# Substitutions in a minibinder against a bacterial four helix bundle protein

The target was a four helix bundle protein from bacteria.

Target sequence: MNLEELEVYQLSMEFGENIWNIVAKWNYFEKDTVGKQLVKSADSIAANLSEGFGRYFYKENRQFCYYSRGSLFEARTWITKAHNRKLINENDFNKFIESLDYIGKKLNNYIKSIGKNQ

Starting binder sequence: MDEIIKLFKEAVDELEEEGAPGYGYFKIVYNFYLEAKASGNIELLFEKIKEMFDDDDFSDDDVEELLDDMVEDAKKILEKKKKQ

Structure prediction before any mutation:
């Protein structure tokens, strides 16, 4: 199995693109503050998965999966802040939260699959 | 606890400066340490980490291993900086 076939990676890449498309519409102040943090954390979900996938040792892969989990948690925080600051509407907020929850479950399952016994 | 908080703060600052993997993860866990210290309750740290993973199977032993690994990673991050 290659990286592009990993479902959690595909979902994470799609999420990053959706976040980019929203933030791209924001004004300079919004982009330079909330936007930077949100895009960085959103893109890091997949980027950390990619970094771990190239590792021979499961413990190294797992560590980057933990980094990805942290990025997911951070993205959730910034999406919530963006929503509270009226930078994303209620419909988009709900969709993003649902996507992150789904990605989070897939990520947890992936981490279990690469544990010590693999 | 205060020694680990200092270590993680330094690692967070270095990771932010480099734009390196793990910045968000260390920052989140660092903040959990600050919350636990403020409350005087180490169990809060464990609860927050388990909440972050949202997984009923993530045990106290898993948290301890995770934190031990983070301490080692933080030391490696800072050792790299000294060699620059």

Every structure and outcome here reflects how a prediction model saw the interface, and none was measured at the bench.

1. The first step combined Phe58Glu, Glu65Gln and Leu66Gln in the binder, and predicted affinity fell. On helix 4, Glu65 had formed salt bridges with target Lys59 and Arg62, and Leu66 had rested against target Tyr66, which the loop residue Phe58 grazed. The variant could not be placed reliably, so its contacts were unknown. Removing a complementary charge while making two hydrophobic side chains polar was a plausible cause. The starting design remained the parent.

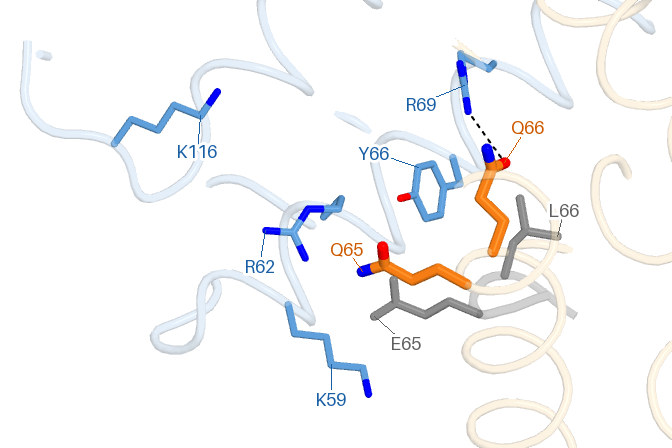
Leu66Gln and Glu65Gln, with old side chains in gray, new ones in orange, and target residues including Lys59, Arg62 and Tyr66 in blue. These views use one predicted model apiece and draw its polar contacts as dashes; some don't hold up in repeat predictions, and the text doesn't count them.

2. With Gly22Ser, Gly24Phe and Tyr25Phe on helix 2 and Asp57Glu in a loop, predicted affinity rose sharply. Binder Gly24 had only brushed target Glu74, whereas Phe24 lay across target Lys40, Ser41, Ser44 and Glu74. Ser22 met target Tyr67, Phe25 added target Gly70 to its contacts with Tyr66 and Tyr67, and Glu57 kept the salt bridge to target Lys112. Binder Pro21 moved from target Phe64 to Ser44, Ala47 and Asn48, while binder Phe32 and Asp69 let go of target Phe73 and Arg62, respectively. The surface covered by the new ring probably helped, though no substitution was tested alone. All four were carried forward.

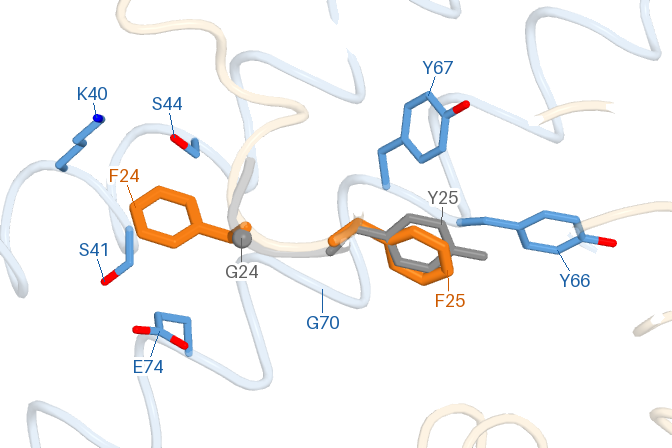
Tyr25Phe and Gly24Phe with target Lys40, Ser41, Ser44, Tyr66, Tyr67, Gly70 and Glu74.

3. Phe24Val, Met52Asp and Asp55Ser together were predicted to be severely damaging. In the parent, Phe24 had covered the patch around target Ser44, Met52 on helix 3 had leaned on target Phe73 and made a backbone hydrogen bond to target Arg69, and the loop residue Asp55 had paired with target Lys112. No dependable complex emerged. Shrinking the ring, putting a charge beside an aromatic face and removing an ion pair could each have contributed.

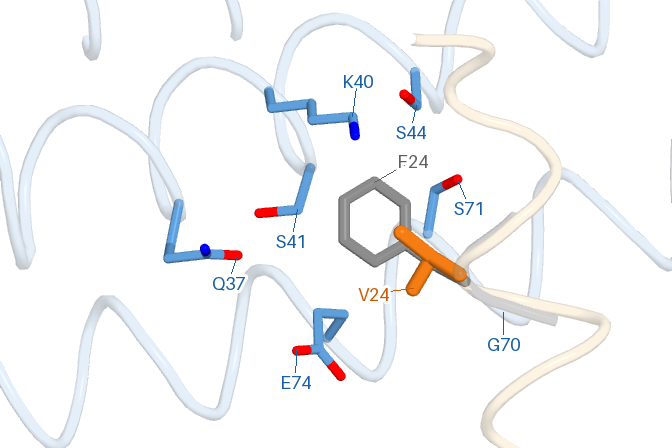
Phe24Val laid onto the parent's pose, near target Lys40, Ser41, Ser44 and Glu74.

4. Predicted affinity fell steeply with Ser22Asp, Glu47Asp, Asp54Gly and Asp73Arg. On helix 4, binder Asp73 had hydrogen bonded to target Tyr67. Arg73 instead lay against target Phe64 and Tyr67, close to the like charge of target Arg55. Binder Asp22 stayed on target Tyr67 and gained a backbone hydrogen bond to target Asn48, while binder positions 47 and 54 made little or no contact in either form. Target Lys112 exchanged binder Asp55 and Glu57 for Asp56, and binder Phe53 lost its backbone bond to target Asn108. Charge repulsion and a loosened loop were both possible causes.

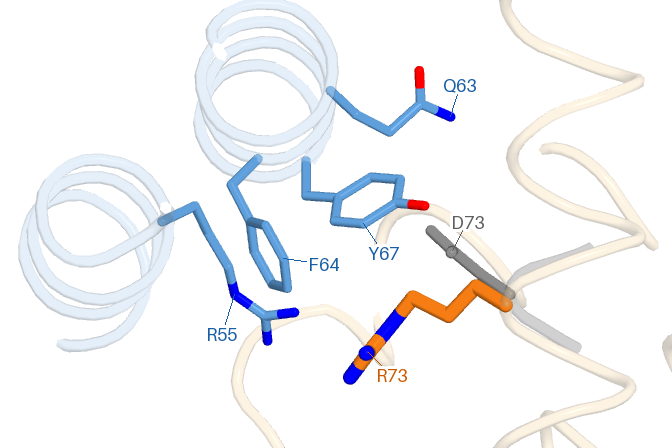
Asp73Arg with target Arg55, Gln63, Phe64 and Tyr67.

5. Pairing Ser22Glu with Phe25Tyr lowered predicted affinity greatly. Both helix 2 residues had touched target Tyr67, with Phe25 also reaching target Tyr66 and Gly70, and the variant had no trustworthy placement. A carboxylate or hydroxyl may have been costly to bury there. Still, the starting design had accommodated Tyr25, so any penalty for that residue could have depended on its neighbours.

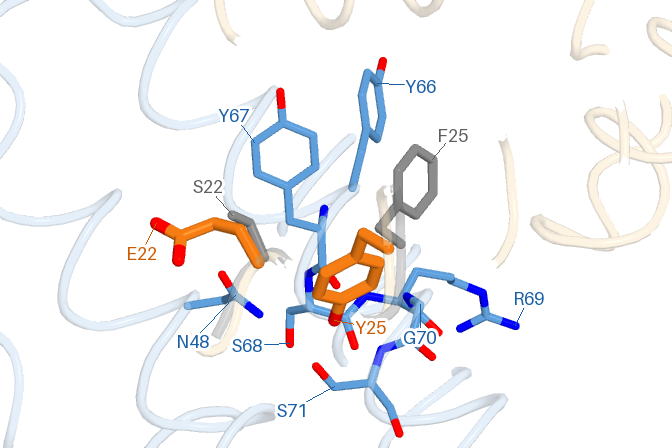
Phe25Tyr and Ser22Glu superposed on the parent's pose, with target Asn48, Tyr66, Tyr67 and Gly70.

6. The next step introduced Ser22Tyr, Ile28Asn and Asp73Gly, and was predicted to be highly damaging. Binder Ile28 had given helix 2 a hydrophobic contact with target Gly70 and Phe73, a role for which asparagine is poorly suited. Binder Ser22 and Asp73 had both engaged target Tyr67, and now one became bulky while the other lost its hydrogen-bonding side chain. The modelled complex was too uncertain to show which mattered.

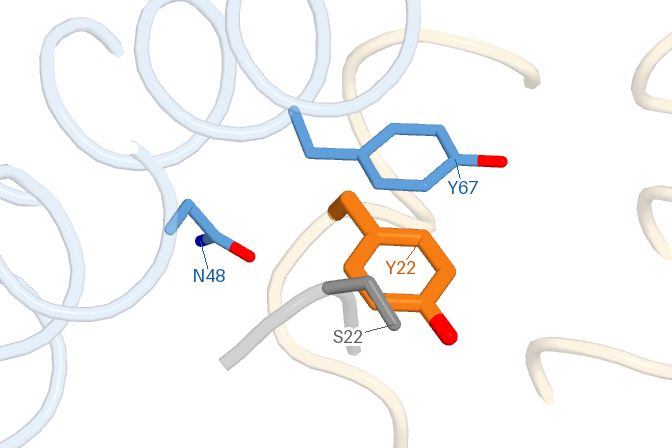
Ser22Tyr beside target Asn48 and Tyr67.

7. Glu57Trp, Glu65Tyr and Met70Lys brought a large fall in predicted affinity. The two binder glutamates had paired with target Lys112 and Arg62, respectively, while Met70 on helix 4 had only skimmed target Gln63 and Tyr67. The new contacts could not be assigned. All three substitutions made the binder less negative, which probably suited these basic parts of the target poorly.

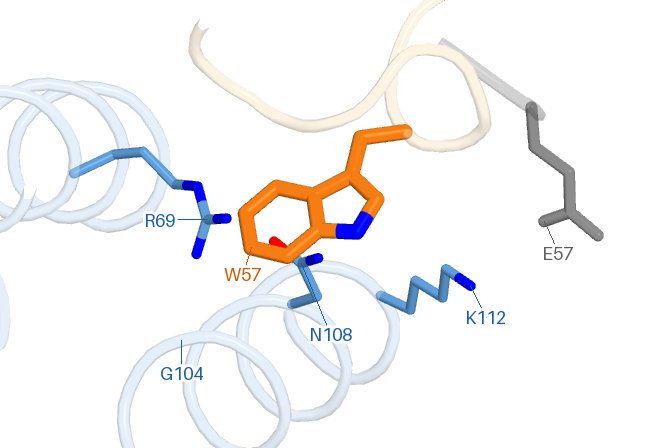
Glu57Trp laid onto the parent's pose, with target Arg69, Gly104, Asn108 and Lys112.

8. When Ser22Asn, Phe26Met and Asp69Tyr were combined, predicted affinity dropped far below the parent's. Binder Asn22 still touched target Tyr67, but Met26 hardly reached that ring, against which Phe26 had rested. On helix 4, Tyr69 lay along target Lys59 and Gln63 without the aspartate's salt bridge to the lysine. The weakened aromatic contact and the missing ion pair were both candidates, and this step did not separate them.

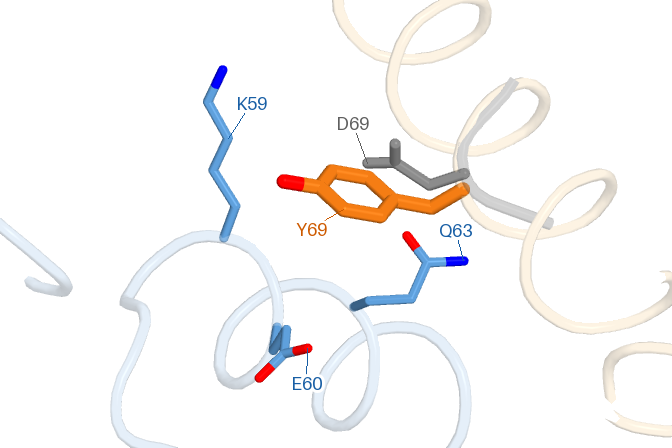
Asp69Tyr with target Lys59, Glu60 and Gln63.

9. Pro21Asn, Phe24Tyr, Phe25Tyr and Ile28Leu were predicted to be very damaging as a set. Just before helix 2, binder Pro21 had nestled against target Ser44, Ala47 and Asn48, with backbone hydrogen bonds to target Asn48 and Ser71. The other three had formed a hydrophobic face reaching from target Lys40 to Tyr67 and Phe73. No convincing binding mode was found. Three substitutions were conservative, so this face may have been sensitive to shape and polarity, or the proline's rigidity may have mattered.

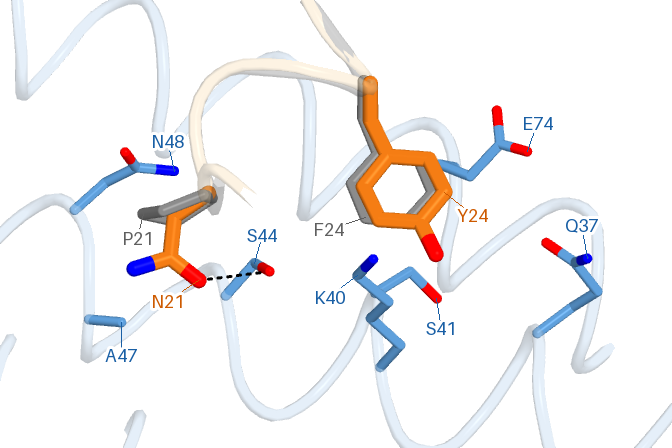
Phe24Tyr and Pro21Asn with target Lys40, Ser44, Ala47, Asn48 and Glu74.

10. Phe53Val and Leu66Ile were predicted to be advantageous together. On helix 3, Val53 kept the contact with target Tyr66 and the backbone hydrogen bond to target Asn108, and exchanged packing against target Arg69 for a backbone bond. Binder Ile66, like the leucine, touched target Tyr66 and made a backbone bond to target Gln63. Binder Asp54 also gained a backbone bond to target Asn108, and binder Asp69 settled against target Lys59. The compact, beta-branched pair may have let the backbone seat more closely. This became the parent.

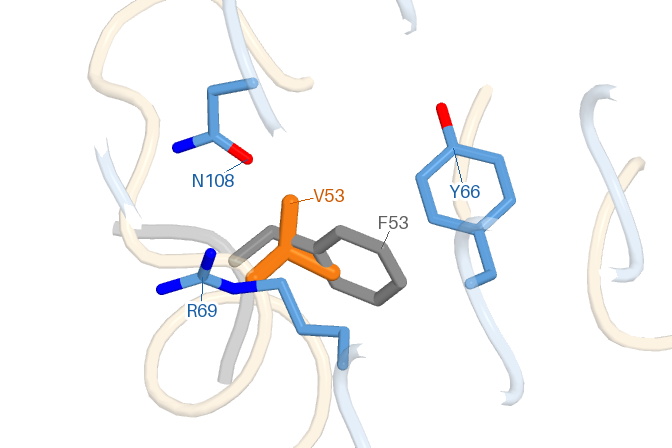
Phe53Val with target Tyr66, Arg69 and Asn108.

11. Predicted affinity fell heavily after Phe25Trp, Lys27Glu and Phe58His. Binder Lys27 had formed a salt bridge with target Glu74, so reversing its charge would be expected to cause repulsion. Tryptophan may have overfilled the site of Phe25 at target Tyr66, Tyr67 and Gly70, and histidine offered target Tyr66 a more polar partner than Phe58 had. These remained inferences, since the variant's position was unresolved.

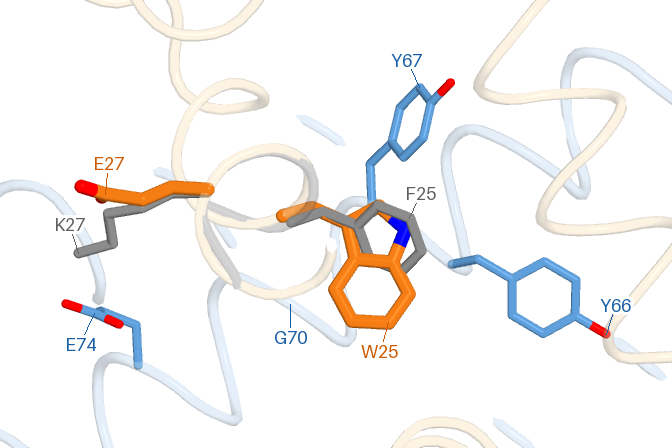
Phe25Trp and Lys27Glu overlaid on the parent's pose, with target Tyr66, Tyr67, Gly70 and Glu74.

12. This step made Phe26Val and Asp55Tyr, at a large cost in predicted affinity. It removed both a binder ring that had rested on target Tyr67 and a loop carboxylate that had paired with target Lys112, and it gave no reliable complex. The result echoed step 8 at position 26 and step 3 at position 55, though neither site was ever changed alone.

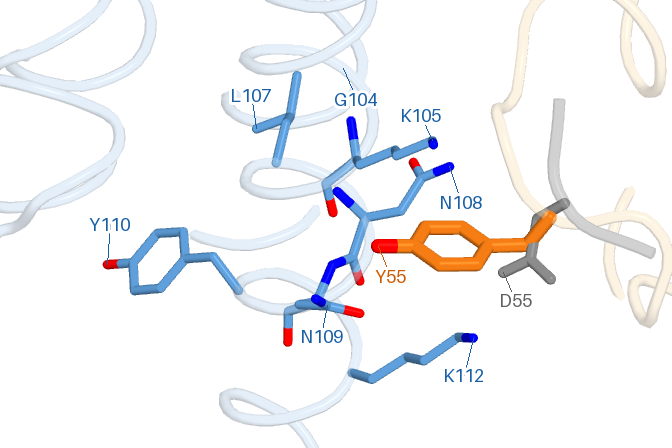
Asp55Tyr laid onto the parent's pose, near target Lys105, Asn108, Asn109 and Lys112.

13. The combination of Phe25Tyr, Phe26Tyr, Ile66Leu and Asp73Arg was predicted to be strongly damaging. Binder Phe25, Phe26 and Asp73 had all converged on target Tyr67, while Ile66 had sat against target Tyr66. The variant could not be positioned with confidence. Adding two hydroxyls and reversing a charge around one target ring may have disturbed both its packing and its hydrogen bonding.

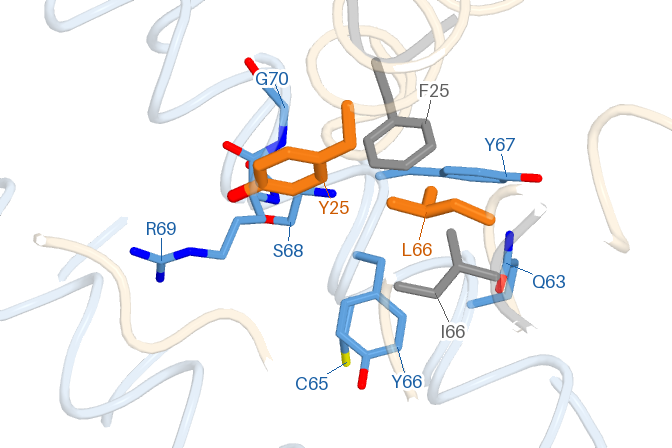
Phe25Tyr and Ile66Leu superposed on the parent's pose, with target Gln63, Tyr66, Tyr67 and Gly70.

14. With Asp55Ser and Ile66Leu, predicted affinity fell sharply. Binder Ser55 lost the salt bridge to target Lys112, and Leu66 no longer held steadily to target Gln63 or Tyr66. The disturbance spread, as binder Val53 released target Tyr66 and Asn108, and binder Pro21 lost its backbone bond to target Ser71. Leu66 had made its contacts in earlier parents alongside Phe53, so it may have paired poorly with the smaller Val53, or the loss of Asp55 may have unseated the region.

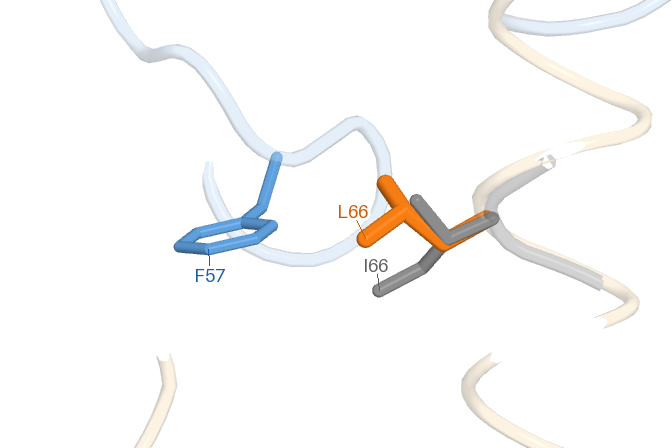
Ile66Leu with target Phe57, the parent binder laid onto the variant's pose.

15. Gly19Trp, Ser22Lys, Met52Asp and Met70Ser sent predicted affinity far down. Binder Gly19 and Met70 had been peripheral, but Ser22 had engaged target Asn48 and Tyr67, and Met52 had covered target Phe73. The new arrangement was uncertain. Placing charges at two packed positions was a reasonable explanation, consistent with step 3, which also contained Met52Asp.

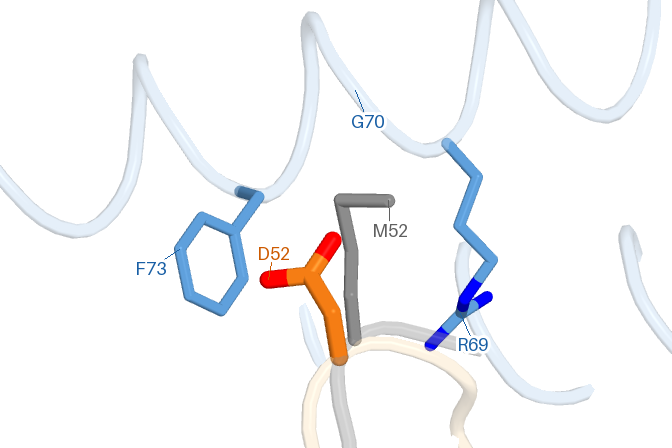
Met52Asp overlaid on the parent's pose, with target Arg69, Gly70 and Phe73.

16. Ser22Gln, Ile28Val and Asp69Val raised predicted affinity. Binder Gln22 preserved the backbone hydrogen bond to target Asn48 and the contact with target Tyr67. Val28 kept target Phe73 but gave up Gly70. Val69 stayed against target Lys59 and Gln63 without the salt bridge to the lysine, and binder Glu65 lost its pairing with target Arg62. The contacts did not explain the gain. They did suggest that these ion pairs were dispensable, making the lost bridge a less likely cause in step 8. All three substitutions were kept.

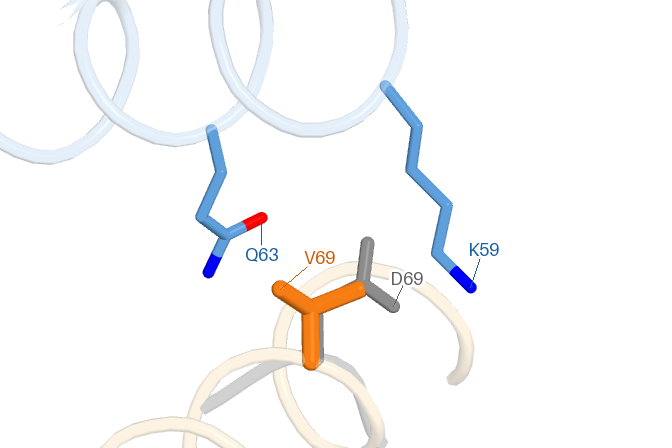
Asp69Val beside target Lys59 and Gln63.

17. Val28Ser with Val53Phe was predicted to be damaging. Binder Ser28 left target Phe73 and only brushed target Glu74. Phe53 made the same contacts as the valine with target Tyr66, Arg69 and Asn108, but binder Asp54 lost its backbone bond to that asparagine. Those losses apparently outweighed the restored salt bridge between binder Glu65 and target Arg62, and the parent was retained.

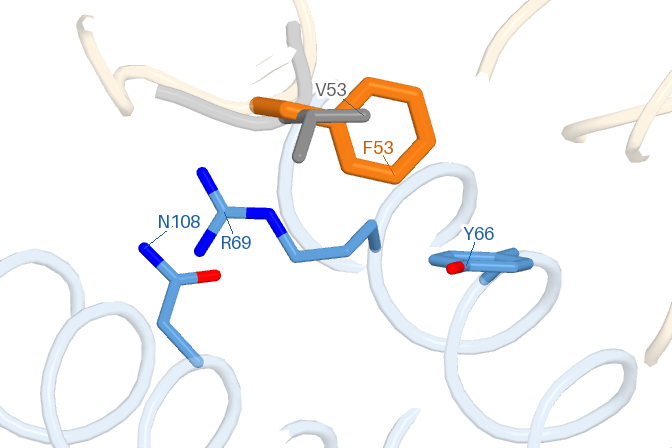
Val53Phe with target Tyr66, Arg69 and Asn108.

The best design came from step 16, with a confidently modelled interface and predicted affinity far above the start. It carried Gly22Gln, Gly24Phe, Tyr25Phe, Ile28Val, Phe53Val, Asp57Glu, Leu66Ile and Asp69Val.

Final binder sequence: MDEIIKLFKEAVDELEEEGAPQYFFFKVVYNFYLEAKASGNIELLFEKIKEMVDDDEFSDDDVEEILDVMVEDAKKILEKKKKQ

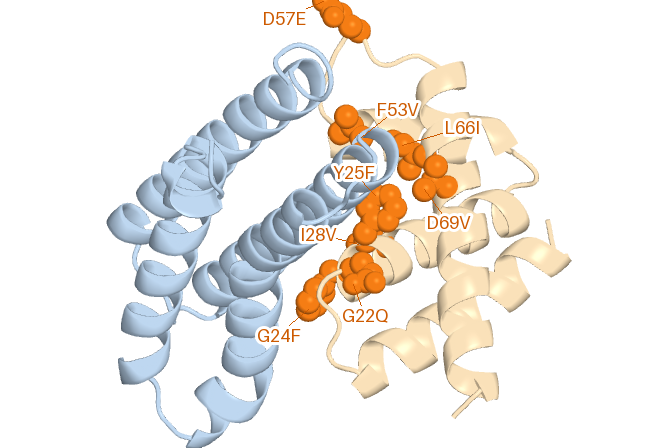
The final complex, with the target in pale blue, the binder in pale orange, and side chains that differ from the start as orange spheres.

Because substitutions always came in groups, the preferences at single positions were inferred. The predictions favored a hydrophobic face on and just before binder helix 2: Pro21 near target Asn48, Phe24 over target Ser44 and Glu74, Phe25 and Phe26 against target Tyr67, and a small aliphatic residue at 28 on target Phe73. Around this face they favored neutral serine or glutamine at binder position 22, Lys27 opposite target Glu74, and Asp73 hydrogen bonded to target Tyr67. Elsewhere they preferred binder Met52 on target Phe73, binder Val53, Phe58 and Ile66 around target Tyr66, and acidic residues at 55 and 57 facing target Lys112. Binder position 69 could do without a charge.

The combinations predicted to be damaging suggested what to avoid in the binder: replacing the helix 2 phenylalanines at 24 to 26, even with tyrosine, making positions 28, 52, 58 or 66 polar, putting a charge at 22, reversing the charge at 27 or 73, and stripping the acids that faced target Lys112.